Mutating a minibinder against peptidyl-prolyl cis-trans isomerase-like 3

A phenylalanine on a β-strand marks the binding site on the target, peptidyl-prolyl cis-trans isomerase-like 3, a member of the cyclophilin family. A 90-residue helical minibinder was modelled against this site. All structures and outcomes here are predictions, with no binding measurements behind them.

Target sequence: MSVTLHTDVGDIKIEVFCERTPKTCENFLALCASNYYNGCIFHRNIKGFMVQTGDPTGTGRGGNSIWGKKFEDEYSEYLKHNVRGVVSMANNGPNTNGSQFFITYGKQPHLDMKYTVFGKVIDGLETLDELEKLPVNEKTYRPLNDVHIKDITIHANPFAQ

Starting binder: GDEEMREGMKRLREEVEEFMKEVKADTELSPDEKIKIAKEILEVMGEVMRSEELMQYFDEDGKFLFDLLSFAVYQLLRKSERAAAAARRQ

The two are predicted to dock like this:
């Protein structure tokens, strides 16, 4: 199972790990299918660290799961923040997952067992490069010009086009 | 109360931030010593961030600032690991 984020600066194709993170993937795919992420911005972008999105309010304080309530973490010793392009859920501490997610710019092992890894970028790393070099506010790390997820295509096969 | 705990967590972050500035600037610490210190700080910060009890006193901005500090500590660890590895190759 994979999705393509169609962003203002290009496409990012993400494989999601439904077997090891079934509840997280159910939430993410349902939010994609309901157009919940359409128009969301990348509201926090930190070079060398990660880029964060998935809040329809654009403030960093919003977003709900498909169930309308926070849900539990799904850690696995096989799913770590070990490379560029790891996709992981943002949260406000243990078992507070909603809709926000981030994509790593590199290895970030200090995030392991704090955030649920549920996917990886499998195509569109050049789009990630374009995101990483965007100028941001020095204090908030918000891109000076908003960059949107325009819409999302869901694929039944990660190799589908 | 809750306000005192929120202020205490903010002070903890500020104290870690100041300590890390001192460690980073210290020219007498070896790369291996900086590795040990960075690992210990990351473990302590991770324990805080995995605690439901303590995390209830963070607002979104406080959580973000702790993640950013953890990233800075991790960057020091990486730099120190590269320096230690370079020294061993000589």
């Amino acid at each position: 199972m994979s999705v393509t984020l169609h962003t203002d600066v290009g496409d990012i194709k993400i494989e999601v790990f439904c077997e090891r993170t079934p509840k997280t993937c159910e939430n993410f795919l349902a939010l994609c299918a309901s157009n919940y992420y359409n128009g969301c911005i990348f509201h926090r972008n930190i070079k060398g660290f990660m880029v964060q999105t998935g809040d329809p309010t654009g403030t960093g304080r919003g977003g709900n799961s498909i169930w309308g309530k926070k849900f539990e973490d799904e850690y696995s010793e096989y799913l770590k923040h070990n490379v560029r392009g790891v996709v992981s859920m943002a949260n406000n501490g243990p078992n507070t997952n909603g809709s926000q997610f981030f994509i790593t710019y590199g290895k970030q092992p200090h995030l392991d067992m704090k955030y649920t890894v549920f996917g990886k970028v499998i195509d569109g790393l050049e789009t990630l490069d374009e995101l990483e070099k965007l100028p941001v506010n020095e204090k908030t790390y918000r891109p000076l010009n908003d960059v949107h997820i325009k819409d999302i295509t869901i694929h039944a096969n990660p190799f589908a086009q | 109360g809750d306000e005192e705990m929120r202020e205490g967590m903010k002070r903890l972050r500020e104290e870690v931030e100041e300590f890390m500035k001192e460690v980073k600037a210290d020219t007498e610490l070896s790369p291996d010593e900086k590795i040990k210190i960075a690992k210990e700080i990351l473990e302590v910060m991770g324990e805080v961030m995995r605690s439901e009890e303590l995390m209830q006193y963070f607002d979104e901005d406080g959580k973000f600032l702790f993640d950013l500090l953890s990233f800075a500590v991790y960057q020091l660890l990486r730099k120190s690991e590269r320096a230690a590895a370079a020294a061993r190759r000589q």

The binder's fourth helix supplied most of the starting contacts, from Glu60 and Asp61 beside target arginines to Tyr74 against target Pro109 and His110. Each variant was made from the best design so far, called the working design, and compared with it. Mutations always refer to the binder.

The pair Leu68→Gln and Phe71→Tyr was predicted to underperform the starting design by a wide margin. Leu68 had rested against target Ile46 and Tyr141, and Phe71 against target Gly48, Phe49 and Gln108. The variant could not be placed reliably, perhaps because both mutations brought polar groups to a largely nonpolar surface.

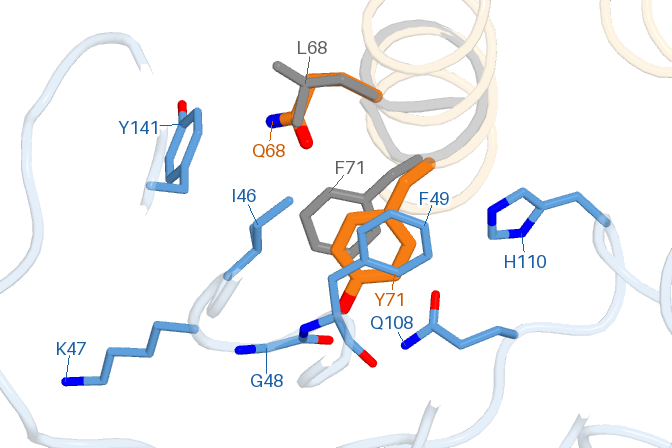
Phe71→Tyr and Leu68→Gln are overlaid on the earlier pose near target Ile46, Phe49 and Tyr141, with old side chains gray, new ones orange and target residues blue. Throughout, dashed lines are the polar contacts of just the one model drawn; the description keeps to bonds found in a majority of the models.

With Met55→Ile and Tyr74→Glu, predicted binding was severely impaired, and no dependable arrangement emerged. Met55 had lain along target Gly93 and Pro94. A branched isoleucine may fit that loop poorly, while glutamate lacks the ring that Tyr74 had offered target Pro109 and His110.

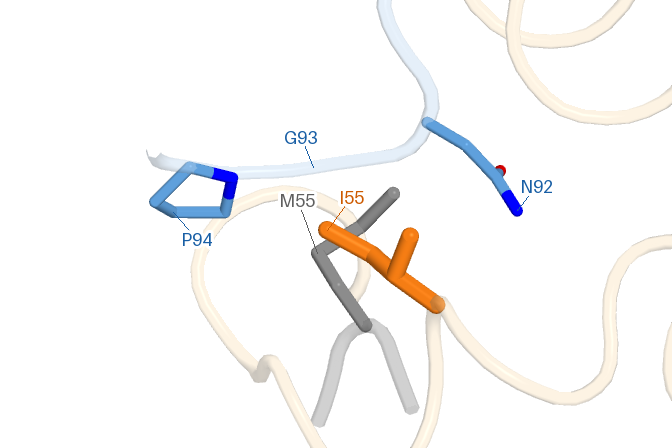
Met55→Ile is shown with target Asn92, Gly93 and Pro94.

Together, Glu60→Arg, Asp67→Asn and Tyr74→Phe made a far poorer predicted binder, whose position was uncertain. Glu60 had formed a salt bridge with target Arg44 and touched target Arg61, so reversing its charge plausibly caused repulsion. The two subtler mutations may also have contributed.

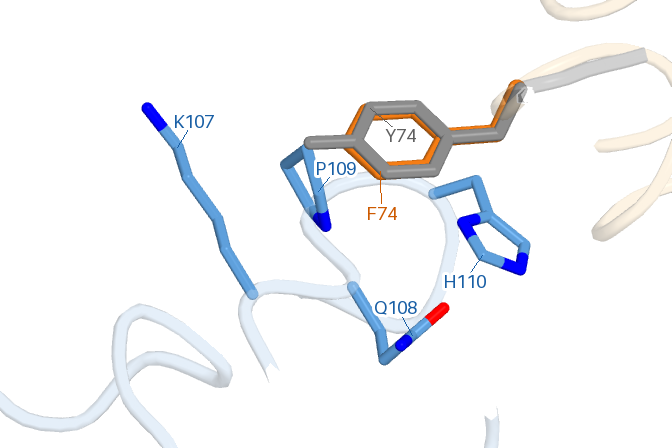
Tyr74→Phe is overlaid on the earlier pose beside target Pro109 and His110.

The set Arg50→Lys, Glu60→Lys and Asp67→Leu fell far short of the working design in the predictions, with no clear binding mode. Arg50 had only grazed the target, while Asp67 had hydrogen-bonded to target Tyr115. A positive charge near the target arginines was again a suspect.

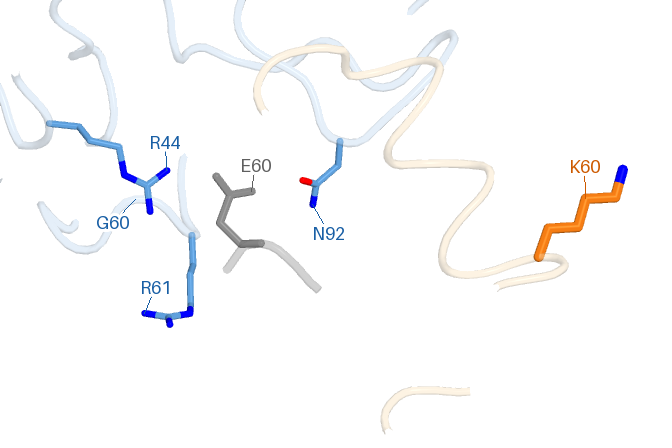
Glu60→Lys is overlaid on the earlier pose near target Arg44 and Arg61.

For Val16→Leu, Glu47→Lys and Asp67→Leu, computed binding improved. Position 67 traded its hydrogen bond for packing against target Phe49 and Tyr115, and binder Glu52 lost its hydrogen bond to target Asn95. Positions 16 and 47 had no lasting target contact, so leucine's fit against two aromatic rings was the likeliest, though unproven, explanation. It also suggested that Leu67 had not caused the previous setback. This variant became the working design.

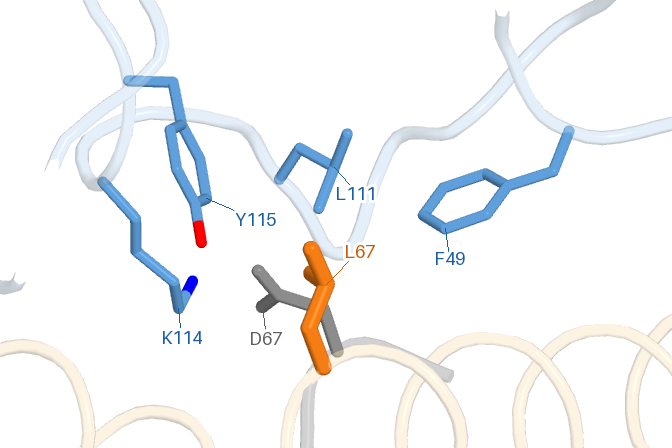
Asp67→Leu is shown with target Phe49, Leu111 and Tyr115.

Relative to that design, Leu42→Trp and Glu60→His gave a much weaker predicted binder without a trustworthy placement. Leu42 had just reached target His110, and Glu60 had leaned on target Arg61. The bulky tryptophan may have crowded its surroundings, and histidine removed a negative charge from a positive neighbourhood.

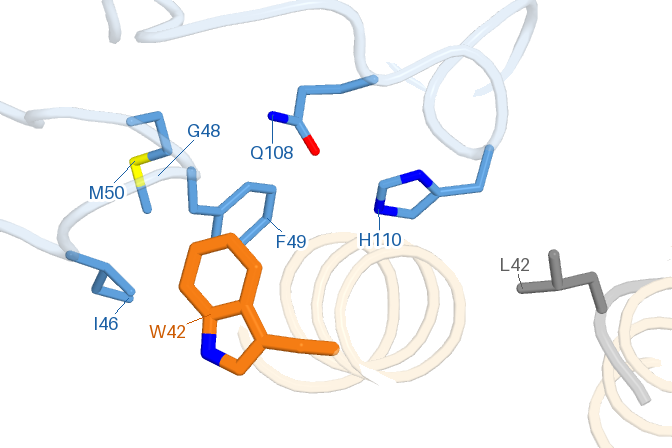
Leu42→Trp is overlaid on the earlier pose near target Phe49 and His110.

The combination of Lys21→Glu and Phe71→Trp was predicted to outperform the working design. Tryptophan kept the contacts with target Gly48 and Phe49, gave up Gln108, and reached Ile46 and His110. Its broader ring probably covered this patch more fully, whereas position 21 had no persistent target contact. Both mutations were carried forward.

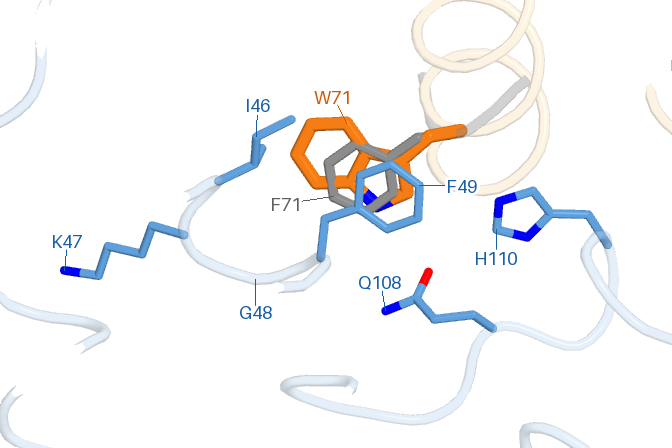
Phe71→Trp is shown among target Ile46, Gly48, Phe49 and His110.

With Gly46→Ser and Lys63→Ala, modelled binding improved. Serine's hydroxyl offered a polar handle, and the residue hydrogen-bonded to target Lys114, which glycine had scarcely met. Alanine stayed against target Asn92 but lost lysine's hydrogen bond to its backbone, while binder Glu60 gained contact with target Gly60. The new bond, the removal of a positive charge, or both may have helped. Both mutations joined the working design.

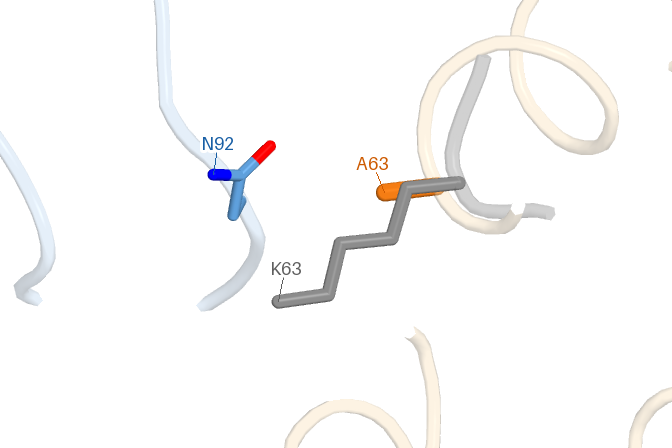
Lys63→Ala is shown beside target Asn92.

Phe64→Tyr and Leu67→Val produced a far poorer predicted binder. Phe64 had touched target Arg44, Ile46 and Tyr141, but tyrosine retained only Arg44. Valine merely brushed target Phe49 and Tyr115, and binder Glu60 lost its contact with target Gly60. The added hydroxyl may have displaced the ring, while valine seemed too short to replace leucine.

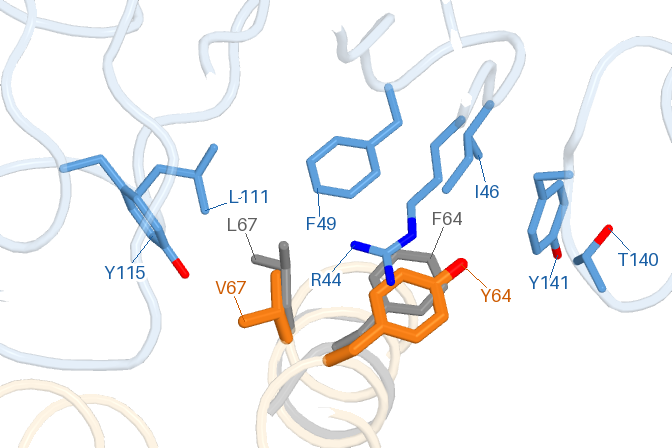
Phe64→Tyr and Leu67→Val are shown with target Arg44, Ile46, Phe49, Tyr115 and Tyr141.

The pair Ser46→Lys and Tyr74→Thr trailed the working design badly in the predictions, leaving the complex ill-defined. Lysine replaced the hydrogen-bond partner of target Lys114 with a like charge. Threonine probably could not cover target Pro109 and His110 as tyrosine had.

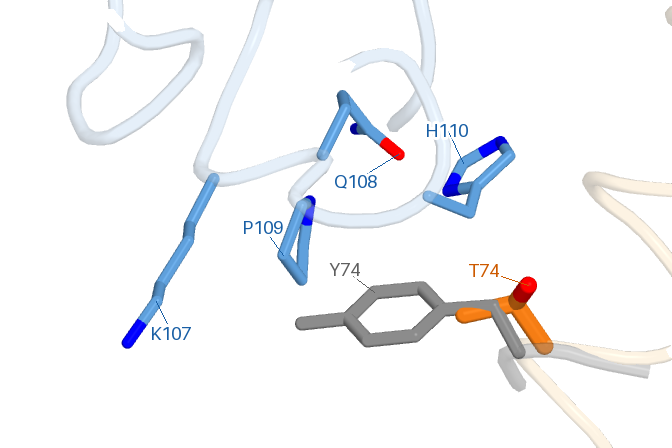
Tyr74→Thr is shown beside target Pro109 and His110.

For Leu67→Phe, Leu68→Ile and Tyr74→Lys, expected binding dropped sharply, and no reliable new contacts could be read. Phenylalanine may have been too large for leucine's place against target Phe49 and Tyr115. The variant also reshaped the side chain touching target Tyr141 and removed the ring at position 74, so the cause remained open.

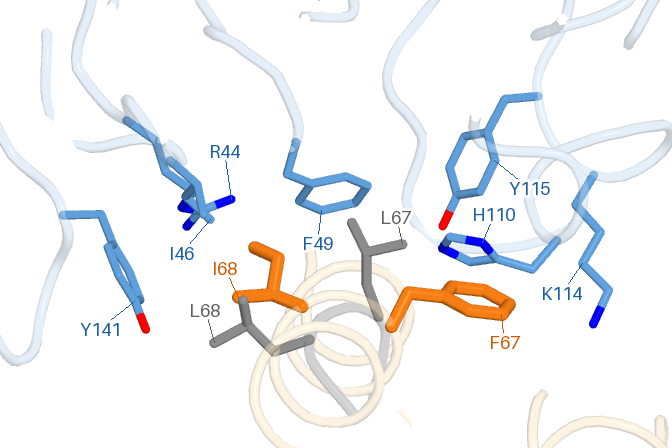
Leu67→Phe and Leu68→Ile are shown with target Ile46, Phe49, Tyr115 and Tyr141.

Compared with the working design, Ser51→Asp, Glu60→Asn and Leu68→Ile made a poorer predicted binder. Position 51 still only skimmed target Pro94. Asn60 kept target Arg61, lost Gly60 and hydrogen-bonded to Asn92, while Ile68 shifted from target Tyr141 to Ile46 and Phe49. The new contacts apparently did not repay the lost packing or the lost charge at position 60.

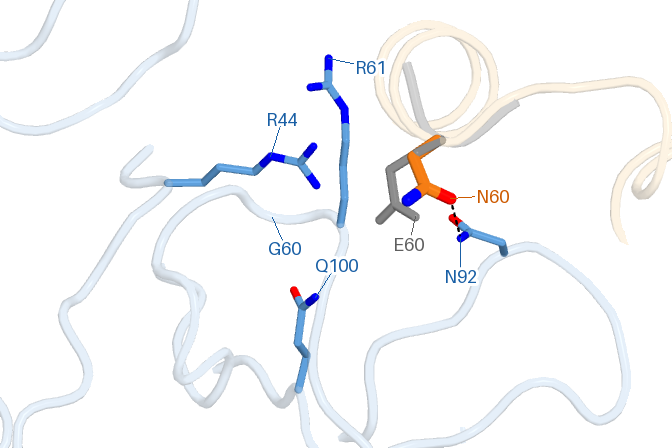
Glu60→Asn is shown with target Gly60, Arg61 and Asn92.

Glu60→Asp with Phe64→Leu was predicted to underperform the working design greatly. Aspartate formed a salt bridge with target Arg61, but binder Asp61 lost its own, so the bridge merely changed hands. Contact with target Gly60 disappeared too. Leu64 touched only target Arg44, losing Ile46 and Tyr141 as tyrosine had, which suggested that this spot favored phenylalanine's shape.

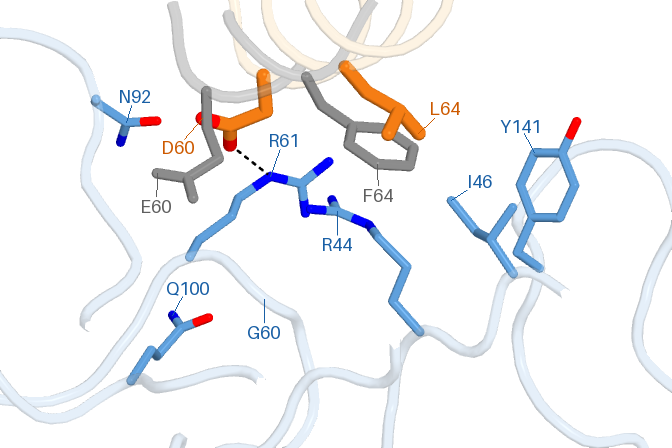
Glu60→Asp and Phe64→Leu are shown with target Arg44, Ile46, Arg61 and Tyr141.

With Met49→Lys and Glu52→Met, computed binding was heavily impaired, and the binder found no convincing position. Met49 had nestled against target Lys114 and Tyr115, and Glu52 against target Pro94. Placing one lysine beside another was a plausible cost, although the effect of Met52 could not be separated.

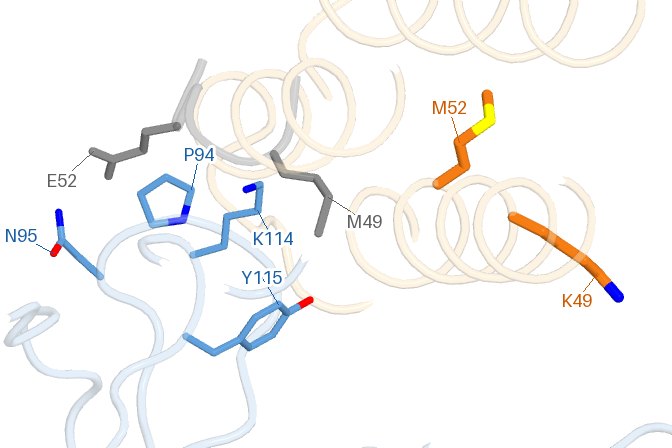
Met49→Lys and Glu52→Met are overlaid on the earlier pose near target Pro94, Lys114 and Tyr115.

Ser46→Glu, Trp71→Ile and Tyr74→Asn yielded a much poorer predicted binder of uncertain orientation. Glutamate might have paired with target Lys114 in serine's place. Any such benefit was probably outweighed by losing two rings that had covered the target from Ile46 and Phe49 across to Pro109 and His110.

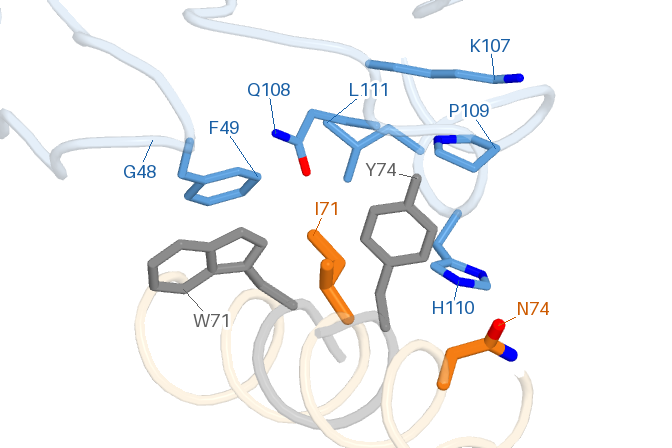
Trp71→Ile and Tyr74→Asn are shown with target Phe49, Pro109 and His110.

The best design overall carried Val16→Leu, Lys21→Glu, Gly46→Ser, Glu47→Lys, Lys63→Ala, Asp67→Leu and Phe71→Trp. It was predicted to bind far better than the starting design, with a confidently modelled interface.

Final binder: GDEEMREGMKRLREELEEFMEEVKADTELSPDEKIKIAKEILEVMSKVMRSEELMQYFDEDGAFLFLLLSWAVYQLLRKSERAAAAARRQ

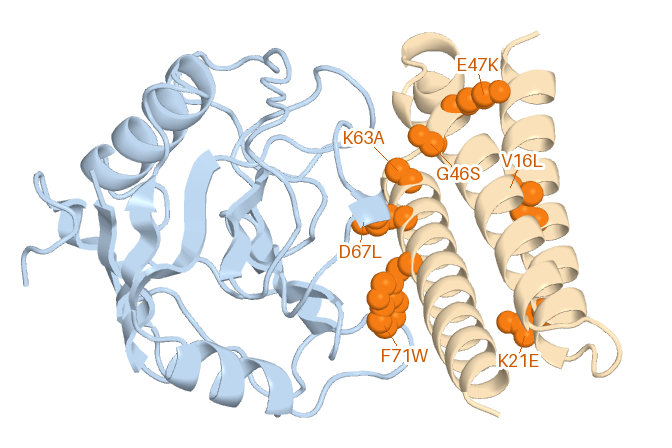
The whole final complex is shown with the target pale blue, the binder pale orange and side chains that differ from the start as orange spheres.

The predictions favored a nonpolar, ring-rich face on the binder's fourth helix. It set Phe64 against target Arg44, Ile46 and Tyr141, Leu67 against target Phe49 and Tyr115, and Leu68 against target Tyr141. Trp71 spread over the patch around target Phe49, and Tyr74 covered target Pro109 and His110. Around this face, the preferred binder had acidic Glu60 and Asp61 near target Arg61, a small Ala63 by target Asn92, hydrogen-bonding Ser46 and nonpolar Met49 by target Lys114, and Glu52 and Met55 along target Pro94.

The predictions disfavored positive charges at binder positions 46, 49 and 60, replacement of Phe64 or Tyr74, and smaller, more polar or differently shaped side chains on the nonpolar face. Because every variant combined mutations, these preferences are inferences from recurring contacts and outcomes, and no single mutation was assessed alone.